Researcher: What surface does this minibinder cover on its target, the addiction module toxin RelE from Acidobacteriota?

Target sequence: MRVVCPPNFVREALAQEGPVRDGLSKMLRIASDLSFADLLKHQGVHLEKLTGKTDPVTKKPLYSLRATRAARVIALVDGDTLVLLTVVSDHDKAYK

Starting binder: MFSSELLLALMEFLENYDKGMAKKLMKKMREHVNEFIPEAEEEEASAETISNYIDDFNKFIDKFEEAFEKGVSPEEMIKEVLDFLEKLEQ

Modeller: It covers an N-terminal strand and the two helices that follow, where a hydrophobic patch around the target's Cys5, Val10, Leu14 and Leu28 is bordered by Arg11, Arg21 and Arg29. The binder meets it with its N-terminal loop and helices 1 and 4. All structures and binding outcomes here are computer predictions, not measurements.

Researcher: In the binder, do leucine 7 to lysine, leucine 10 to aspartate and glutamate 39 to histidine weaken binding?

Modeller: Yes, predicted binding is far weaker, with no reliable pose. The binder's Leu7 normally nestles among the target's Cys5, Phe9, Val10, Ala13 and Leu28, while its Leu10 touches target Leu14. Burying charges there is probably costly, though no swap is isolated.

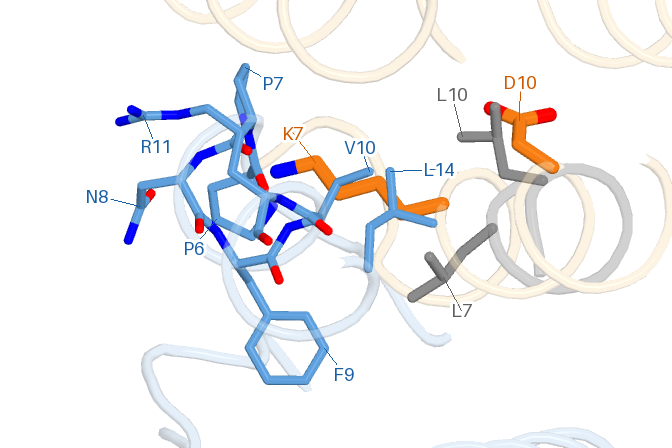
Leucine 7 to lysine and leucine 10 to aspartate, overlaid on the earlier pose near target Phe9, Val10 and Leu14, with old side chains gray, new ones orange and the target blue. Only one of the repeated predictions is pictured each time, with dashes for its possible hydrogen bonds; the text follows the consensus of the predictions, so the two can differ.

Researcher: What affinity change is expected from serine 4 to alanine with leucine 10 to isoleucine?

Modeller: None to speak of. Ala4 gives up a hydrogen bond to target Ser32 but gains a backbone one to target Val3. Ile10 keeps the hydrophobic contact with target Leu14.

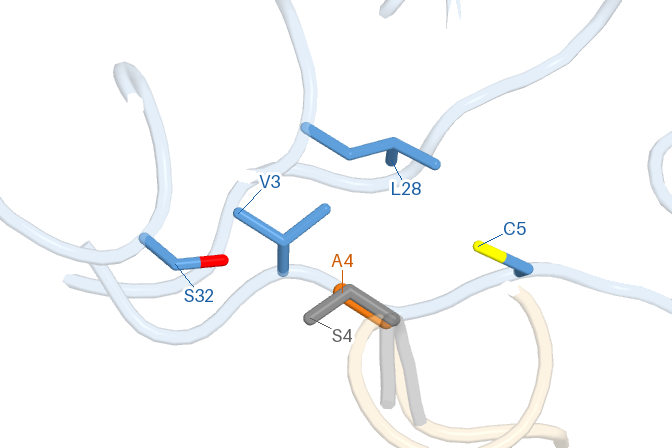
Serine 4 to alanine, near target Val3 and Ser32.

Researcher: How does methionine 1 to valine affect recognition of the target?

Modeller: Predicted recognition is essentially the same. Valine still touches target Val4 but loses Pro6, suggesting that this contact matters little.

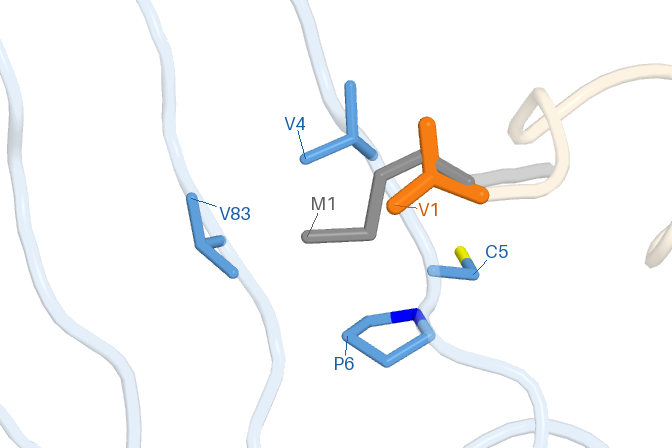
Methionine 1 to valine, near target Val4 and Pro6.

Researcher: How do methionine 11 to serine, leucine 85 to threonine and glutamate 89 to aspartate look for binding?

Modeller: Poor; modelled binding deteriorates. Ser11 only grazes the target's Arg21 and Ser25, where methionine rested. Asp89 keeps the salt bridge to target Arg11 but loses Pro7 and Asn8. Thr85 adds hydrogen bonds to that arginine, apparently too little compensation for the lost packing.

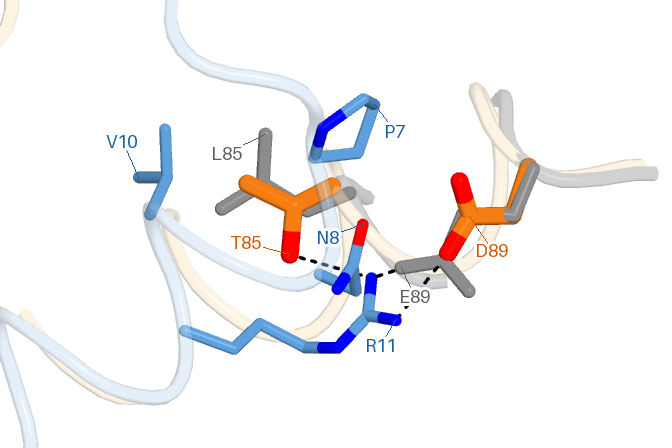
Leucine 85 to threonine and glutamate 89 to aspartate, near target Pro7, Asn8 and Arg11.

Researcher: Should a design with leucine 7 to isoleucine, leucine 10 to tyrosine and leucine 14 to glutamate keep, gain or lose binding?

Modeller: It is predicted to lose a great deal. Branched Ile7 retains the target's Cys5 and Val10 but misses Phe9, Ala13 and Leu28. Tyr10 still touches target Leu14, and Glu14 gains a salt bridge to target Arg21. A poorly filled hydrophobic patch may outweigh that new charge pair.

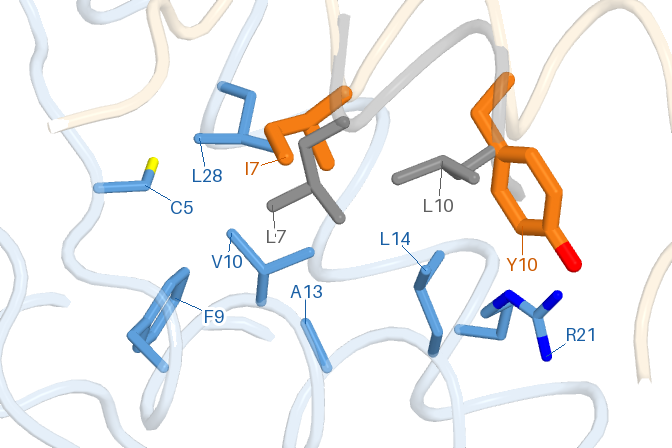
Leucine 7 to isoleucine and leucine 10 to tyrosine, near target Phe9, Leu14 and Leu28.

Researcher: Do leucine 85 to isoleucine and glutamate 86 to lysine make a weaker binder?

Modeller: No, predicted binding is about unchanged. Ile85 preserves the contacts with the target's Pro7, Val10 and Arg11. Residue 86 hardly reaches that arginine before or after, which may excuse the charge reversal.

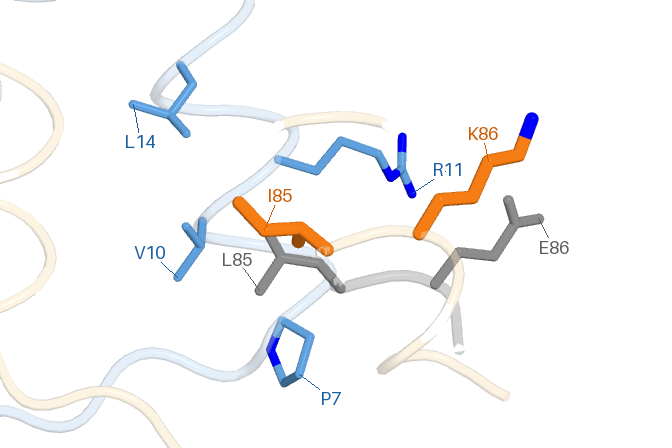
Leucine 85 to isoleucine and glutamate 86 to lysine, near target Pro7, Val10 and Arg11.

Researcher: What is the expected affinity change for glutamate 86 to tyrosine?

Modeller: Next to none. Tyrosine lies against target Arg11, which glutamate only brushed, but the binder's Leu14 loses target Arg21. The starting design remains the current lead.

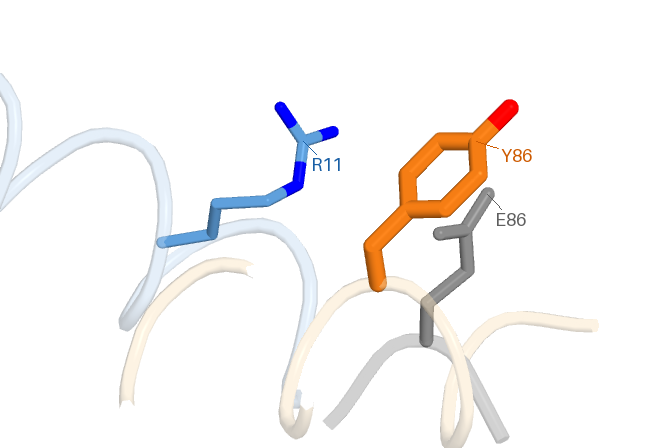
Glutamate 86 to tyrosine, beside target Arg11.

Researcher: What do phenylalanine 2 to methionine, serine 3 to methionine and methionine 11 to threonine do to recognition?

Modeller: Predicted recognition suffers badly, and no dependable pose emerges. The swaps remove the binder's Phe2 ring from target Val10 and shorten residue 11, which reached target Arg21 and Ser25. Either could contribute, as could the change at Ser3, which had little contact.

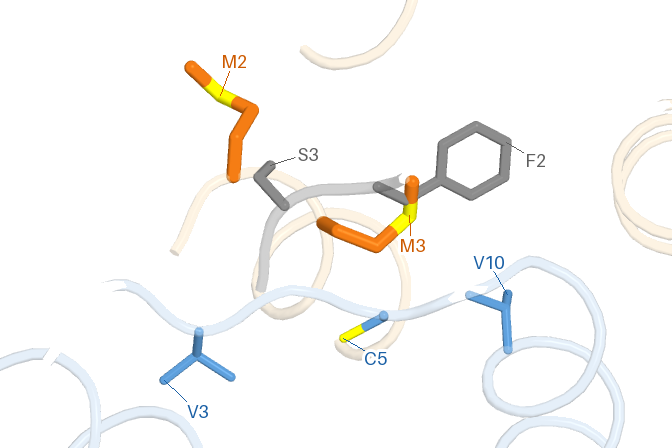
Phenylalanine 2 to methionine and serine 3 to methionine, overlaid on the earlier pose near target Val3, Cys5 and Val10.

Researcher: How does glutamate 76 to lysine look?

Modeller: Promising: predicted binding improves, and this becomes the current lead. Neither side chain at this helix 4 position steadily touches the target, so direct contacts don't explain the gain.

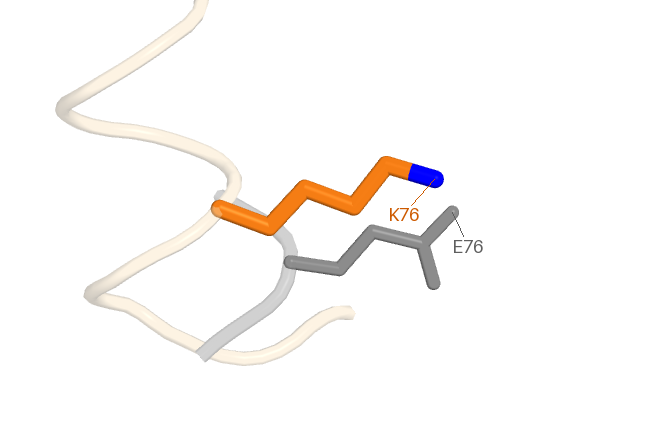
Glutamate 76 to lysine, with no target residue close enough to draw.

Researcher: Would phenylalanine 2 to valine with glutamate 86 to tyrosine keep, gain or lose binding?

Modeller: It is expected to lose binding. Val2 keeps the backbone hydrogen bond to target Cys5 and touches Val10, though with a smaller side chain. In the current lead, the binder's Glu86 and Asp83 form salt bridges with target Arg11, and both vanish here. Tyr86 was harmless earlier, when it had no bridge to break, so either swap could be responsible.

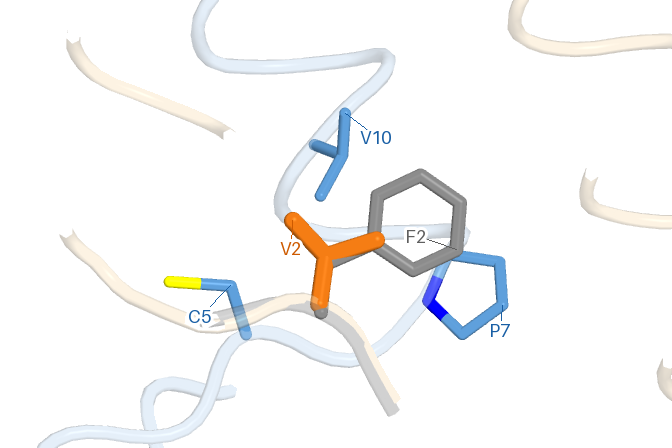
Phenylalanine 2 to valine, near target Cys5, Pro7 and Val10.

Researcher: Do leucine 82 to valine and glutamate 86 to aspartate weaken binding?

Modeller: No, they are predicted to strengthen it, and both enter the current lead. Val82 still meets the target's Val10 and Arg11, and Asp86 keeps Pro7 and the Arg11 salt bridge. The binder's Phe2 now reaches target Pro7, and its Ile78 reaches target Leu14. Shorter side chains may let helix 4 settle closer.

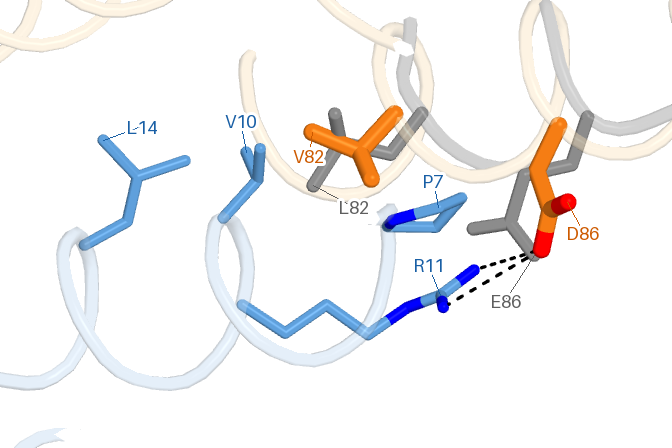
Leucine 82 to valine and glutamate 86 to aspartate, near target Pro7, Val10 and Arg11.

Researcher: What affinity change is expected for isoleucine 78 to tryptophan?

Modeller: A large decrease. Tryptophan still touches target Leu14, but the binder's Leu7 loses target Ala13 and Leu14, and its Phe2 loses Pro7. The bulky ring seems to push these neighbours out of place, despite new contacts elsewhere.

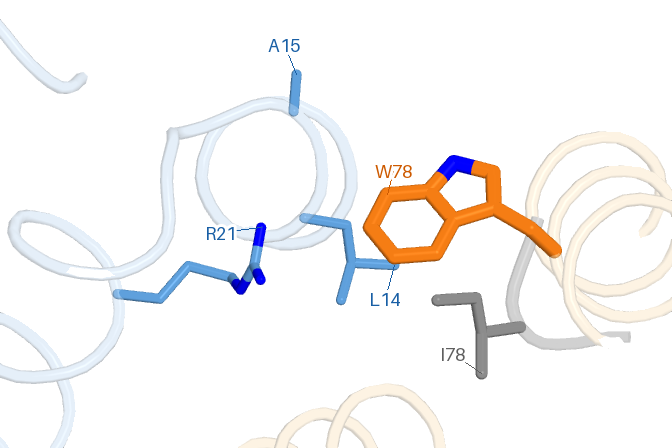
Isoleucine 78 to tryptophan, with the old binder overlaid on the new pose near target Leu14, Ala15 and Arg21.

Researcher: How is recognition affected by leucine 7 to arginine with valine 82 to isoleucine?

Modeller: It falls sharply in the prediction, leaving no trustworthy pose. Ile82 is a conservative change beside target Val10 and Arg11, whereas Arg7 brings charge into the hydrophobic patch. Arginine is the likelier cause, since every design replacing Leu7 fares badly, though always with other swaps.

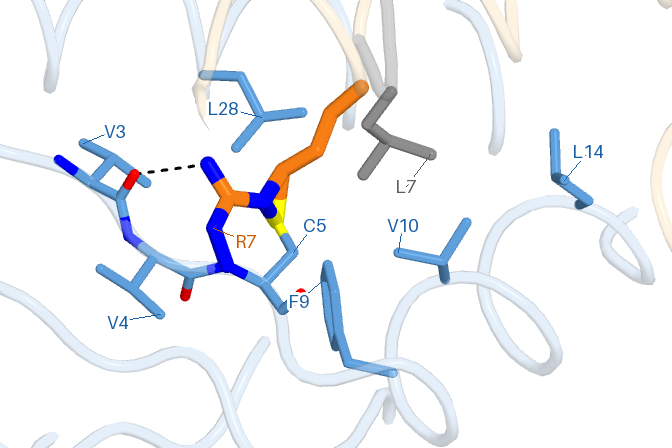
Leucine 7 to arginine, near target Cys5, Phe9, Val10 and Leu28.

Researcher: How do phenylalanine 2 to isoleucine and serine 3 to phenylalanine look?

Modeller: Unfavorable; computed binding declines. Ile2 keeps its backbone hydrogen bond to target Cys5, but both it and the binder's Leu7 stop packing against that residue. Phe3 gains the target's Arg2 and Val4, seemingly a poor trade for that coverage.

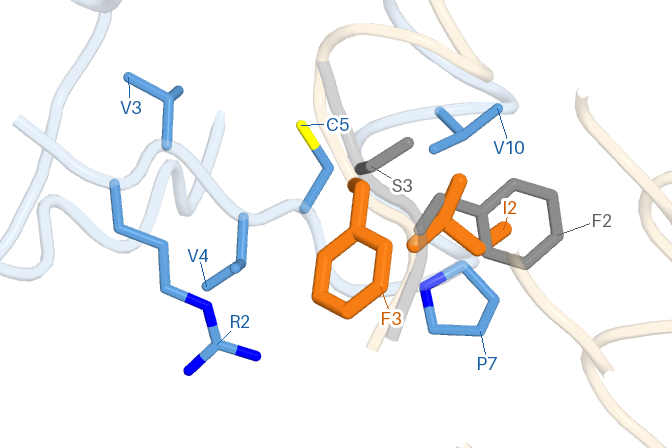
Phenylalanine 2 to isoleucine and serine 3 to phenylalanine, near target Arg2, Val4, Cys5 and Val10.

Researcher: Will serine 4 to alanine, lysine 19 to proline and glutamate 44 to glycine keep, gain or lose binding?

Modeller: The prediction is a gain, and all three join the current lead. Ala4 stays against target Val3 without the hydrogen bond to Ser32, and the other two make no lasting target contact. Proline early in helix 2 and glycine in a loop might suit the binder's fold, but the contacts offer no explanation.

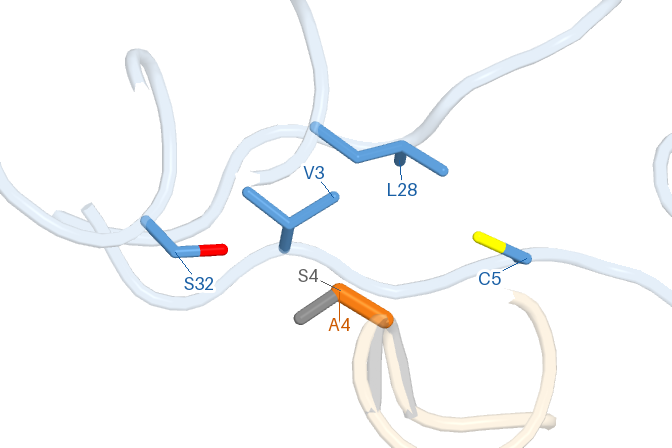
Serine 4 to alanine, near target Val3, Leu28 and Ser32.

Researcher: Does glutamate 39 to aspartate make it a weaker binder?

Modeller: No, modelled binding holds level. This helix 2 position keeps its charge and has no steady target contact either way.

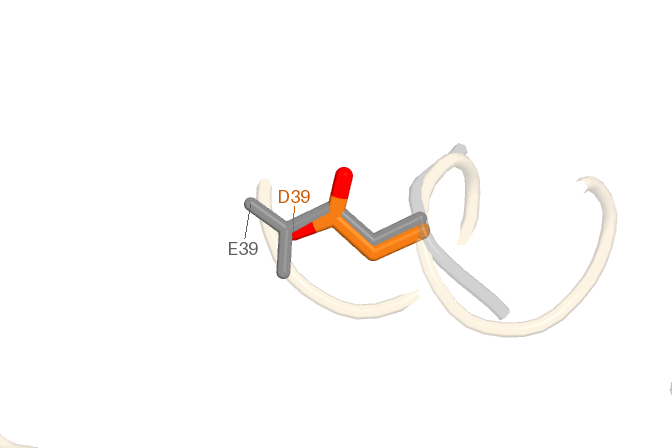
Glutamate 39 to aspartate, with no target residue in range.

Researcher: What affinity change is expected from asparagine 52 to lysine, lysine 63 to serine and glutamate 66 to lysine?

Modeller: Nothing appreciable. All three lie on helix 3 without engaging the target, which probably explains why their altered charges are tolerated.

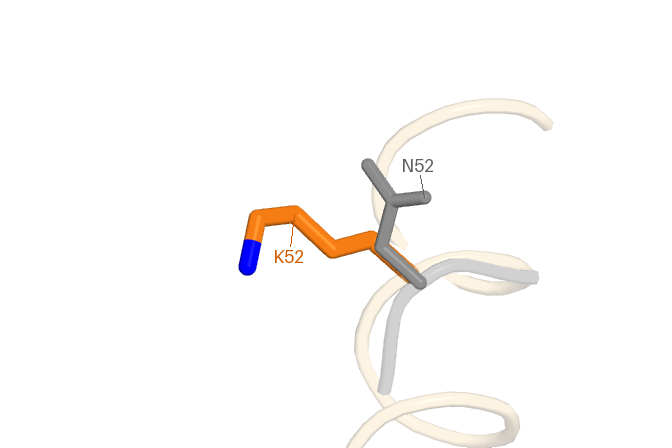
Asparagine 52 to lysine, with no target residue nearby.

Researcher: What happens to recognition with glycine 20 to glutamate, lysine 24 to asparagine and isoleucine 37 to alanine?

Modeller: Predicted recognition is far worse. None of these helix 2 positions holds a target contact, yet the interface shifts: the binder's Phe2, Leu7 and Met11 lose packing with target Cys5, Leu14 and Ala13 respectively, while other contacts form. The swaps may disturb the fold that supports those residues.

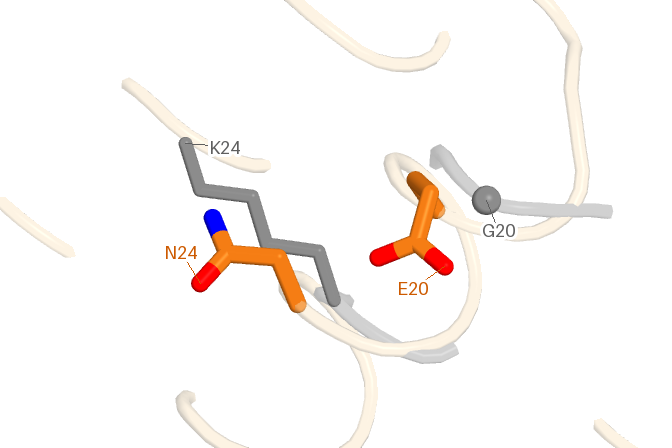
Glycine 20 to glutamate and lysine 24 to asparagine, with no target residue in range.

Researcher: How does leucine 85 to phenylalanine look for binding?

Modeller: Unremarkable, with predicted binding about the same. In the current lead, Leu85 no longer touches the target consistently, and the larger ring doesn't either.

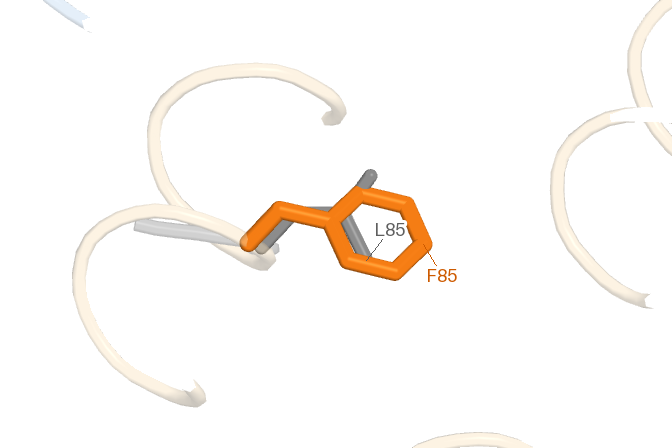
Leucine 85 to phenylalanine, with no target residue nearby.

Researcher: Which design is best overall, and what does this target want?

Modeller: The best carries serine 4 to alanine, lysine 19 to proline, glutamate 44 to glycine, glutamate 76 to lysine, leucine 82 to valine and glutamate 86 to aspartate. Its interface is modelled confidently, and its predicted binding far exceeds the start's.

Final binder: MFSAELLLALMEFLENYDPGMAKKLMKKMREHVNEFIPEAEEEGASAETISNYIDDFNKFIDKFEEAFEKGVSPEKMIKEVVDFLDKLEQ

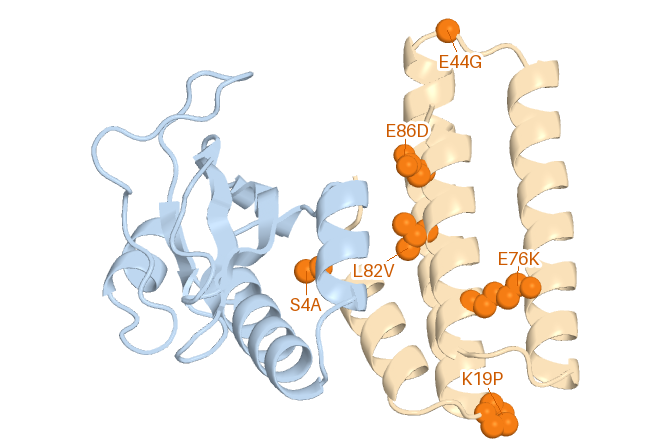
The final complex, with the target pale blue, the binder pale orange and side chains that differ from the start as orange spheres.

Modeller: The predictions favor a closely fitted hydrophobic centre. The binder's Leu7 fills the patch between the target's Cys5, Phe9 and Leu28, and its Phe2 covers Pro7 and Val10 while hydrogen bonding to the Cys5 backbone. Long, nonpolar Met11 reaches target Ala13 and Leu24, and Leu8 rests on Leu28. Modest aliphatic side chains suit binder positions 10 and 78, against target Leu14, and 82, against Val10.

Around the rim, the favored design pairs acids with the target's arginines: Glu12 with Arg29, Glu15 with Arg21, and Asp83 and Asp86 with Arg11, although the first two pairs are never tested. The predictions argue against charge at binder position 7, a bulky ring at 78, replacing Phe2, shortening Met11 and assuming that helix 2 can be changed freely. Apart from the warning at 78, these rest on combined swaps.